The target was a phage tail protein from Burkholderiaceae, with the sequence: MAVNWYVFTQSVIAAGAAVAKYSPTAKRQGVIHSAHAFNPTAAAITLNFYLGASAVAGTQIWQVSVPAGKTISIPELVNLKIPNPNMLFVDGAGVTLTITGAEADVA

The starting minibinder had the sequence: MSEEELLALLTKEEREILEKIMREADDGASNEQIVAIYRVLFQVGKRAGLSSYNYQKLMAVIFRIFDEAIANQ

Predicted structure:
């Protein structure tokens, strides 16, 4: 059976509290295949990733620094399982985040 | 690193967390249990400075052990 490939997010991370960048719908789960971050600014920016119902210290599952002017891959997010109702939250204002993956029915 | 060497990087507390999840998960991990597994992986990866390859290998081993434990209940 064919695997459905998706862009989970491709967006500039906004200032402020972490927001959900991927939220599978009911009875679906996501699995990350790739994640990249581009920092166009002149300073290193820290990305914080959270998995769950909200973005709090207790749900943080990754952190990475993106050097000024650089694009990095984030291989530690590859194969991250995100079954509904878990959501992936990110902060790191100014960074362009691109995440792709696959979705399948939860069953 | 071998799977045995990677598993040895877990602290006693981290092993106890994962073992408790395996005992409590009947038909699969709850949302909170899944987050706790990834929290352990995050802590080990950062503390040991794991390469991306070894981080992914540790993740795969832990989920394989977890899936096997559930299947045997």
């Amino acid at each position: 059976m064919a695997v459905n490939w998706y862009v989970f997010t491709q967006s500039v991370i906004a200032a402020g509290a972490a927001v959900a960048k991927y939220s599978p719908t009911a009875k679906r789960q996501g699995v990350i295949h790739s994640a990249h971050a581009f920092n166009p600014t002149a300073a290193a920016i820290t990305l914080n990733f959270y998995l769950g119902a909200s973005a709090v210290a207790g749900t943080q599952i990754w952190q990475v620094s993106v050097p000024a002017g650089k694009t990095i891959s984030i291989p530690e997010l590859v194969n991250l399982k995100i079954p509904n109702p878990n959501m992936l939250f990110v902060d790191g204002a100014g960074v362009t985040l691109t995440i792709t993956g696959a979705e399948a029915d939860v069953a | 690193m071998s799977e045995e060497e990677l598993l040895a990087l877990l602290t006693k507390e981290e092993r106890e967390i994962l073992e408790k999840i395996m005992r409590e998960a009947d038909d699969g991990a709850s949302n909170e249990q899944i987050v706790a597994i990834y929290r352990v992986l995050f802590q080990v990866g950062k503390r040991a400075g794991l390469s991306s390859y070894n981080y992914q290998k540790l993740m795969a081993v832990i989920f394989r052990i977890f899936d096997e434990a559930i299947a045997n209940q």

All structures and binding effects described here were computed, not measured.

The first variant changed N to A at position 31, in binder helix 3, where the asparagine had rested against target P85 and N86 and hydrogen-bonded to N86. It ranked far higher than the start and became the incumbent, the design to be modified next. A31 bonded to N86 through its backbone, and binder Y38 and F63 gained contact with target K81. A smaller side chain may have let the binder settle closer.

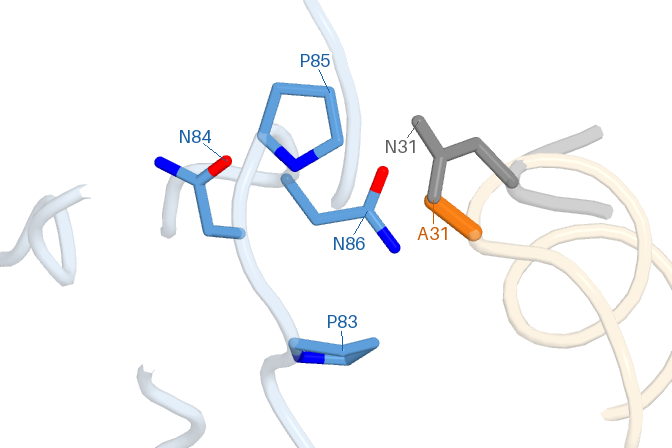
N to A at position 31 beside target P83 to N86, with the old side chain gray, the new one orange and target residues blue. In every panel, a dashed line is a polar contact in that particular model; the text counts only contacts that most of the models share.

Next, R to P at position 39 was paired with F to Y at position 63. R39, in helix 3, had hydrogen-bonded to the target backbone at A57, G58 and Q60 and lain along G58, T59 and I61; F63, in helix 4, had touched target K81. The pair was predicted to impair binding severely. Proline kept the packing without the hydrogen bonds, and Y63 had no stable partner. Lost bonds and helix strain were plausible causes, although neither substitution was isolated.

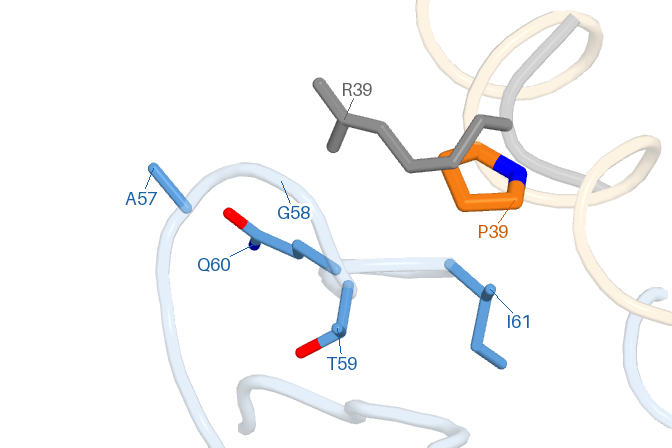
R to P at position 39, with target A57 to I61.

The same backbone-bonding arginine was then replaced alone, by R to L at position 39. This variant ranked far below the incumbent. It could not be placed reliably on the target, perhaps because leucine lacks arginine's reach and hydrogen-bond donors.

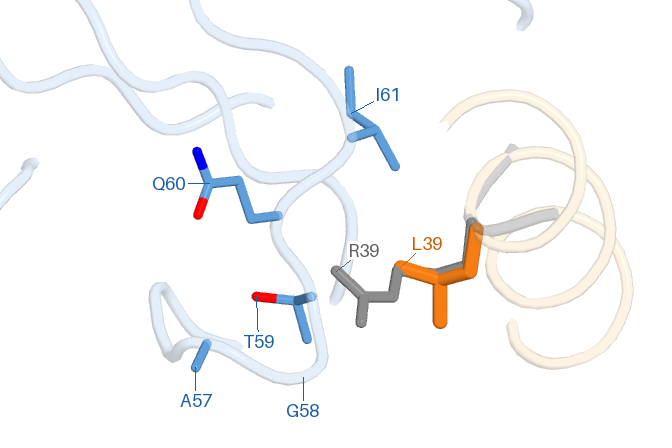
R to L at position 39, with target A57 to I61.

Another variant combined R to L at position 39 with I to L at position 34, where the helix 3 isoleucine had contacted target P83. The combination was predicted to be strongly deleterious. L34 reached target K81 and P83, while L39 retained arginine's packing but none of its hydrogen bonds. Nonpolar contact apparently could not replace those bonds.

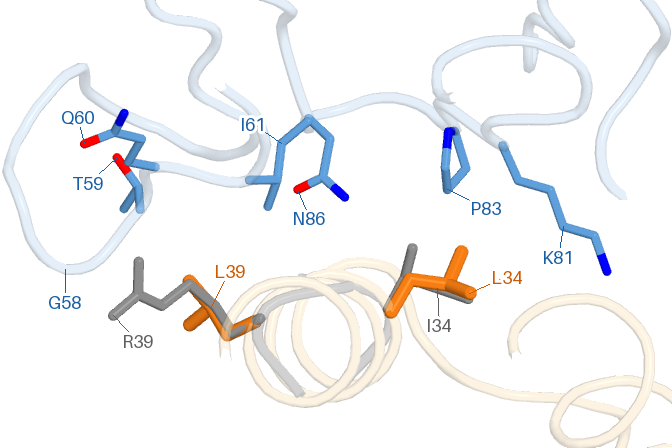
R to L at position 39 and I to L at position 34, with target residues including G58, I61, K81 and P83.

In helix 4, S to D at position 52 replaced a serine that had touched target P75 and hydrogen-bonded to E76. A large loss of binding was predicted. Aspartate still met P75 but no longer bonded to E76, and binder Q56 lost its packing against P75. Repulsion between the neighbouring carboxylates was a likely cause.

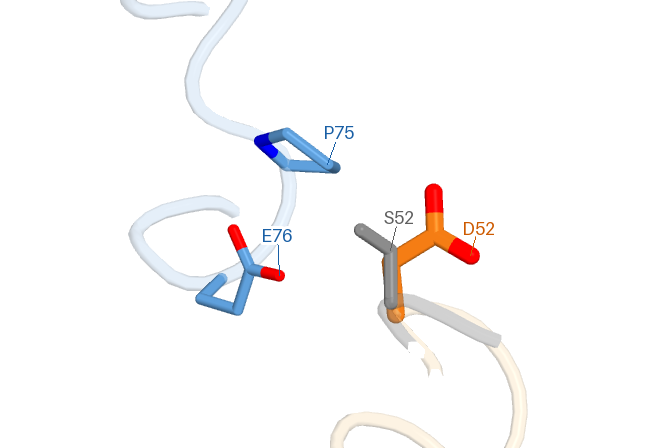
S to D at position 52, with target P75 and E76.

V to T at position 35 was tested with M to Q at position 59. The valine, in helix 3, had leaned on target L51, while the methionine, in helix 4, had only grazed V78 and N79. The variant ranked higher, and both substitutions were carried forward. T35 hydrogen-bonded to target N86 and the L51 backbone, Q59 to the V78 backbone, and binder Y38 gained a bond to the N79 backbone. Pairing with exposed backbone groups probably helped, though the credit could not be divided.

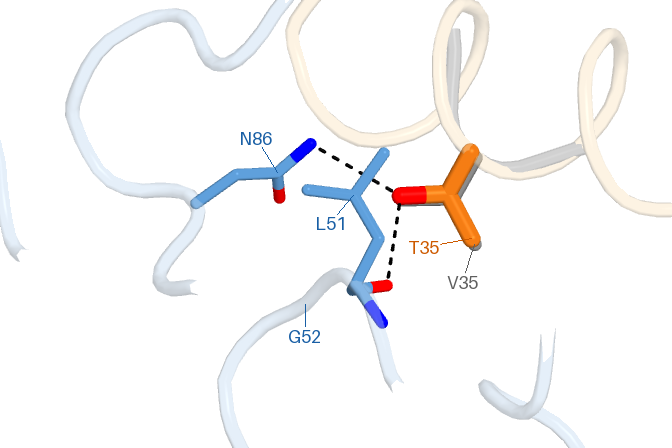
V to T at position 35, with target L51, G52 and N86.

Q to W at position 59 then replaced the glutamine bonded to target V78. The result ranked far lower. Tryptophan lay against target N79 without that bond, while binder Y38 lost its bond to N79 and its packing against K81. The bulky ring may have displaced its neighbours.

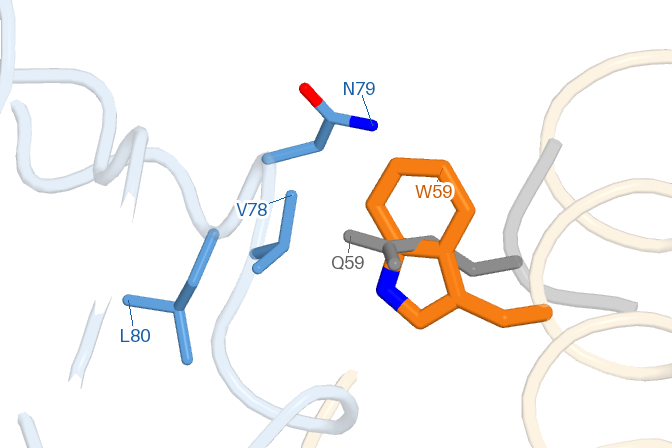
Q to W at position 59, with target V78, N79 and L80.

Y to N at position 55 accompanied F to Q at position 63, both in helix 4. The tyrosine had covered target W62 and E76, and the phenylalanine had met K81. Together the substitutions were predicted to impair binding greatly. N55 kept tyrosine's partners, but the new glutamine made no lasting contact, and binder Y38 lost its backbone bonds to the target and its contact with L51. Removing both rings seemed to unsettle the wider interface.

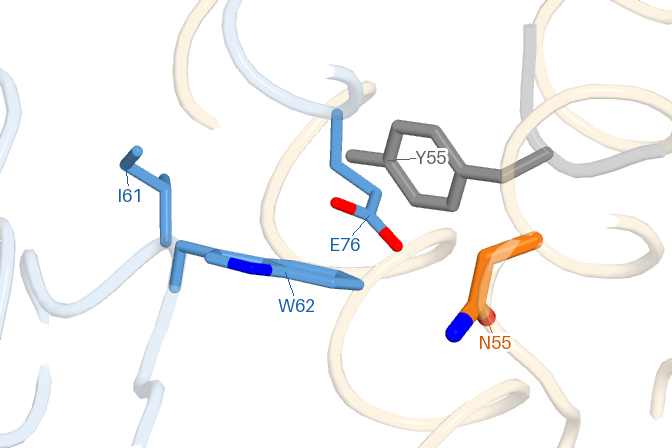
Y to N at position 55, with target I61, W62 and E76.

A to Q at position 31 and Q to I at position 59 altered residues that had hydrogen-bonded to target N86 and V78, respectively. The variant ranked far beneath the incumbent. No dependable bound arrangement emerged, so contacts could not explain the result; crowding at position 31 and lost polarity at position 59 were both possible.

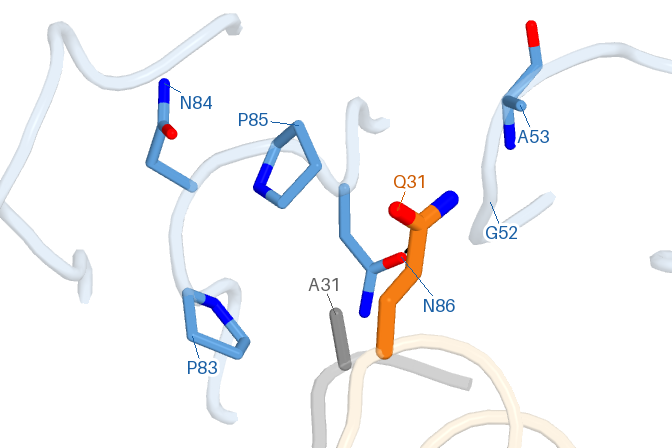
A to Q at position 31, with target G52, A53 and P83 to N86.

S to P at position 52 was combined with F to V at position 66. The serine had engaged target P75 and E76, whereas the phenylalanine, further along helix 4, had no persistent target contact. This pair was predicted to improve binding, and the variant became the incumbent. P52 touched P75 without bonding to E76, and V66 stayed out of contact. Binder K46 newly met target W62 and bonded to the Q63 backbone, and binder Q56 bonded to N79, although Q59 lost its bond to V78. Proline may have adjusted how helix 4 sat, but its effect was not separated from valine's.

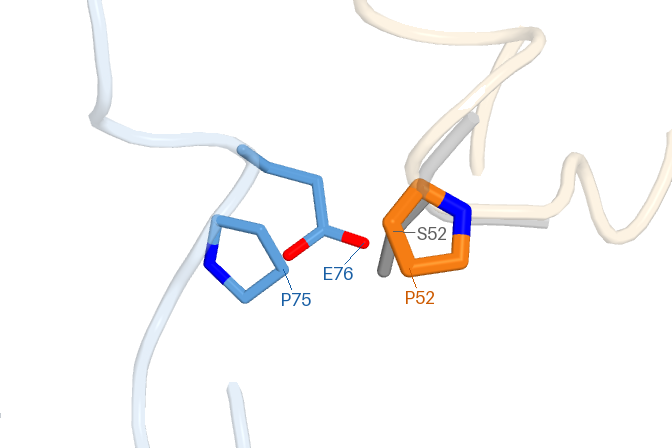
S to P at position 52, with target P75 and E76.

Y to M at position 55 removed the ring lying against target W62 and E76. The substitution was predicted to be highly deleterious. Methionine only brushed E76, binder F42 shifted from target Q60 toward E76 and L80, and binder Y38 and R39 lost contact with I61 and T59, respectively. The tyrosine probably helped hold helix 3 in position.

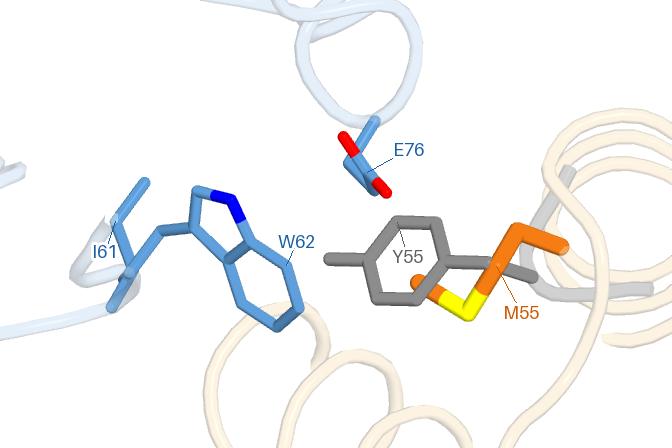
Y to M at position 55, with target I61, W62 and E76.

I to V at position 34 and Y to F at position 55 trimmed the side chains touching target P83 and the W62 and E76 pair, respectively. The variant ranked much lower. V34 still reached P83, but F55 lost W62, and helix 3 contacts shifted much as they had with methionine. That resemblance suggested a role for the tyrosine hydroxyl, without excluding a cost from valine.

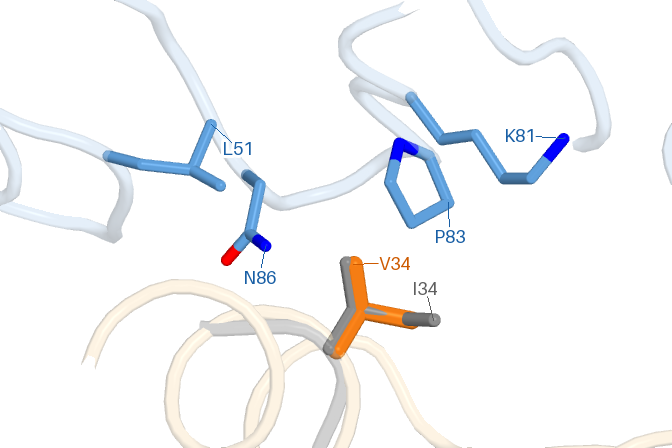
I to V at position 34, with target L51, K81, P83 and N86.

Q to I at position 56 replaced a helix 4 glutamine hydrogen-bonded to target N79 and the backbone of P75 and V78. It was predicted to impair binding. Isoleucine merely rested against P75, and its inability to form side-chain hydrogen bonds was the likely cost.

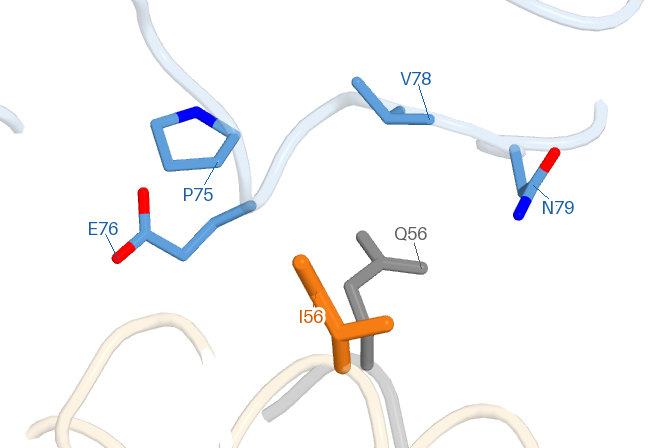
Q to I at position 56, with target P75, E76, V78 and N79.

F to M at position 42 came with P to H at position 52. The helix 3 phenylalanine had spanned target Q60 to Q63, and the proline had touched P75. This variant ranked below the incumbent. M42 lost target Q63 and binder R39 lost T59, while H52 kept P75 and bonded to E76. The restored bond apparently did not offset reduced packing or the loss of proline's rigidity.

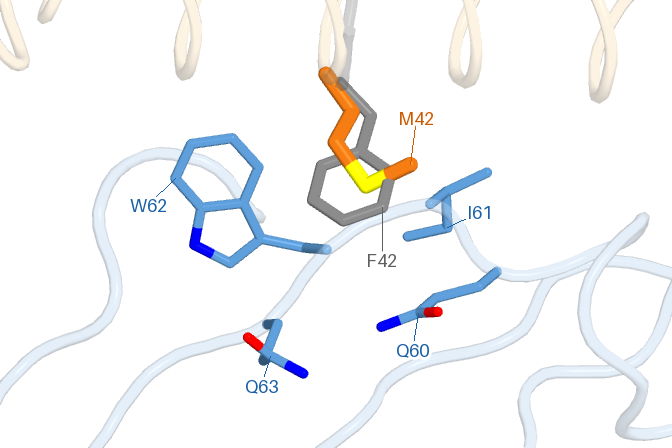
F to M at position 42, with target Q60 to Q63.

Y to I at position 38 was joined by R to K at position 39. The helix 3 tyrosine had nestled among target L51, I61, L80 and K81 and bonded to the backbone of N79 and K81; the arginine had bonded to that of A57, G58 and Q60. The prediction was a severe impairment of binding. The binder's placement was too uncertain to assign contacts, but isoleucine lacks the hydroxyl and lysine the branched guanidinium, so both sets of bonds may have suffered.

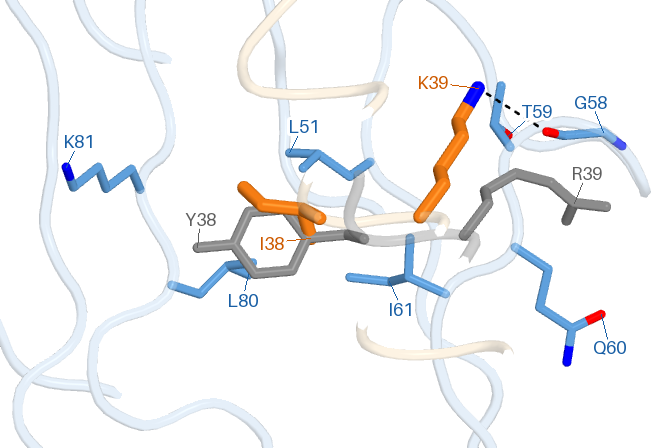
Y to I at position 38 and R to K at position 39, with target L51, G58 to I61, L80 and K81.

Y to E at position 38 and Q to Y at position 56 exchanged that same tyrosine and the glutamine bonded to target P75, V78 and N79. The pair ranked far lower. E38 still touched target L51, I61 and L80 but made no backbone bonds, and Y56 found no consistent partner. A carboxylate probably suited this nonpolar patch poorly, though either substitution could have contributed.

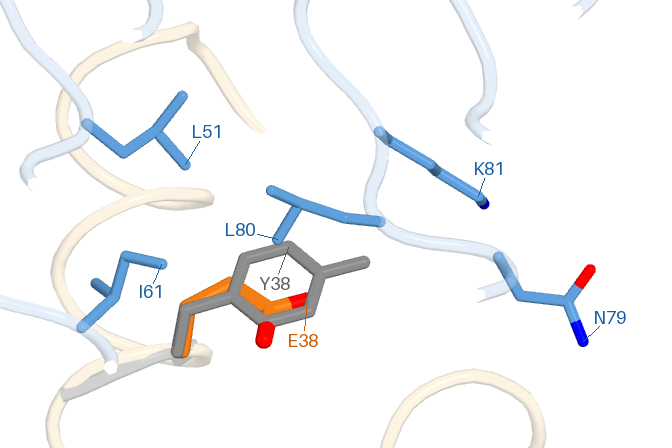
Y to E at position 38, with target L51, I61 and N79 to K81.

The best design overall carried N to A at position 31, V to T at position 35, S to P at position 52, M to Q at position 59 and F to V at position 66. It ranked far higher than the start and had a confidently predicted interface. Its sequence was: MSEEELLALLTKEEREILEKIMREADDGASAEQITAIYRVLFQVGKRAGLSPYNYQKLQAVIFRIVDEAIANQ

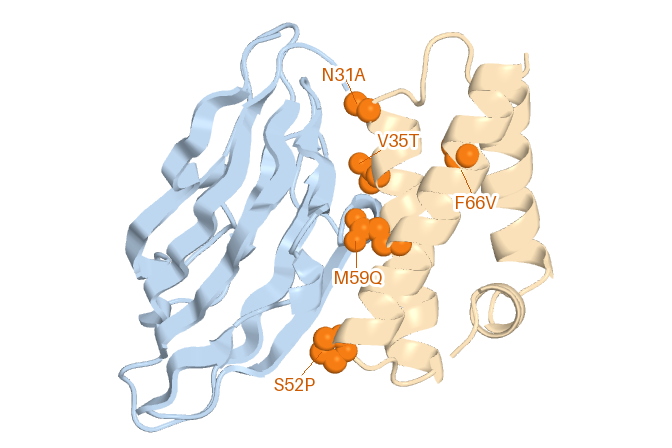
The final complex, with the target pale blue, the binder pale orange and side chains that differ from the start as orange spheres.

The predictions favored a binder that hydrogen-bonded to the target's exposed backbone and laid aromatic rings over the surface around target L51, I61, W62 and L80. In the binder, Y38, R39 and Q56 supplied backbone bonds, while F42 and Y55 covered target W62, supported by K46. The single substitutions argued most directly for arginine at position 39, tyrosine at 55, glutamine at 56 and a small residue at 31. Threonine at 35 with glutamine at 59, and proline at 52 with valine at 66, entered only as pairs. The predictions disfavored nonpolar replacements at 39 and 56, an acidic residue facing target E76, a bulky ring at 59, and every variant that gave up the tyrosine at 38 or 55.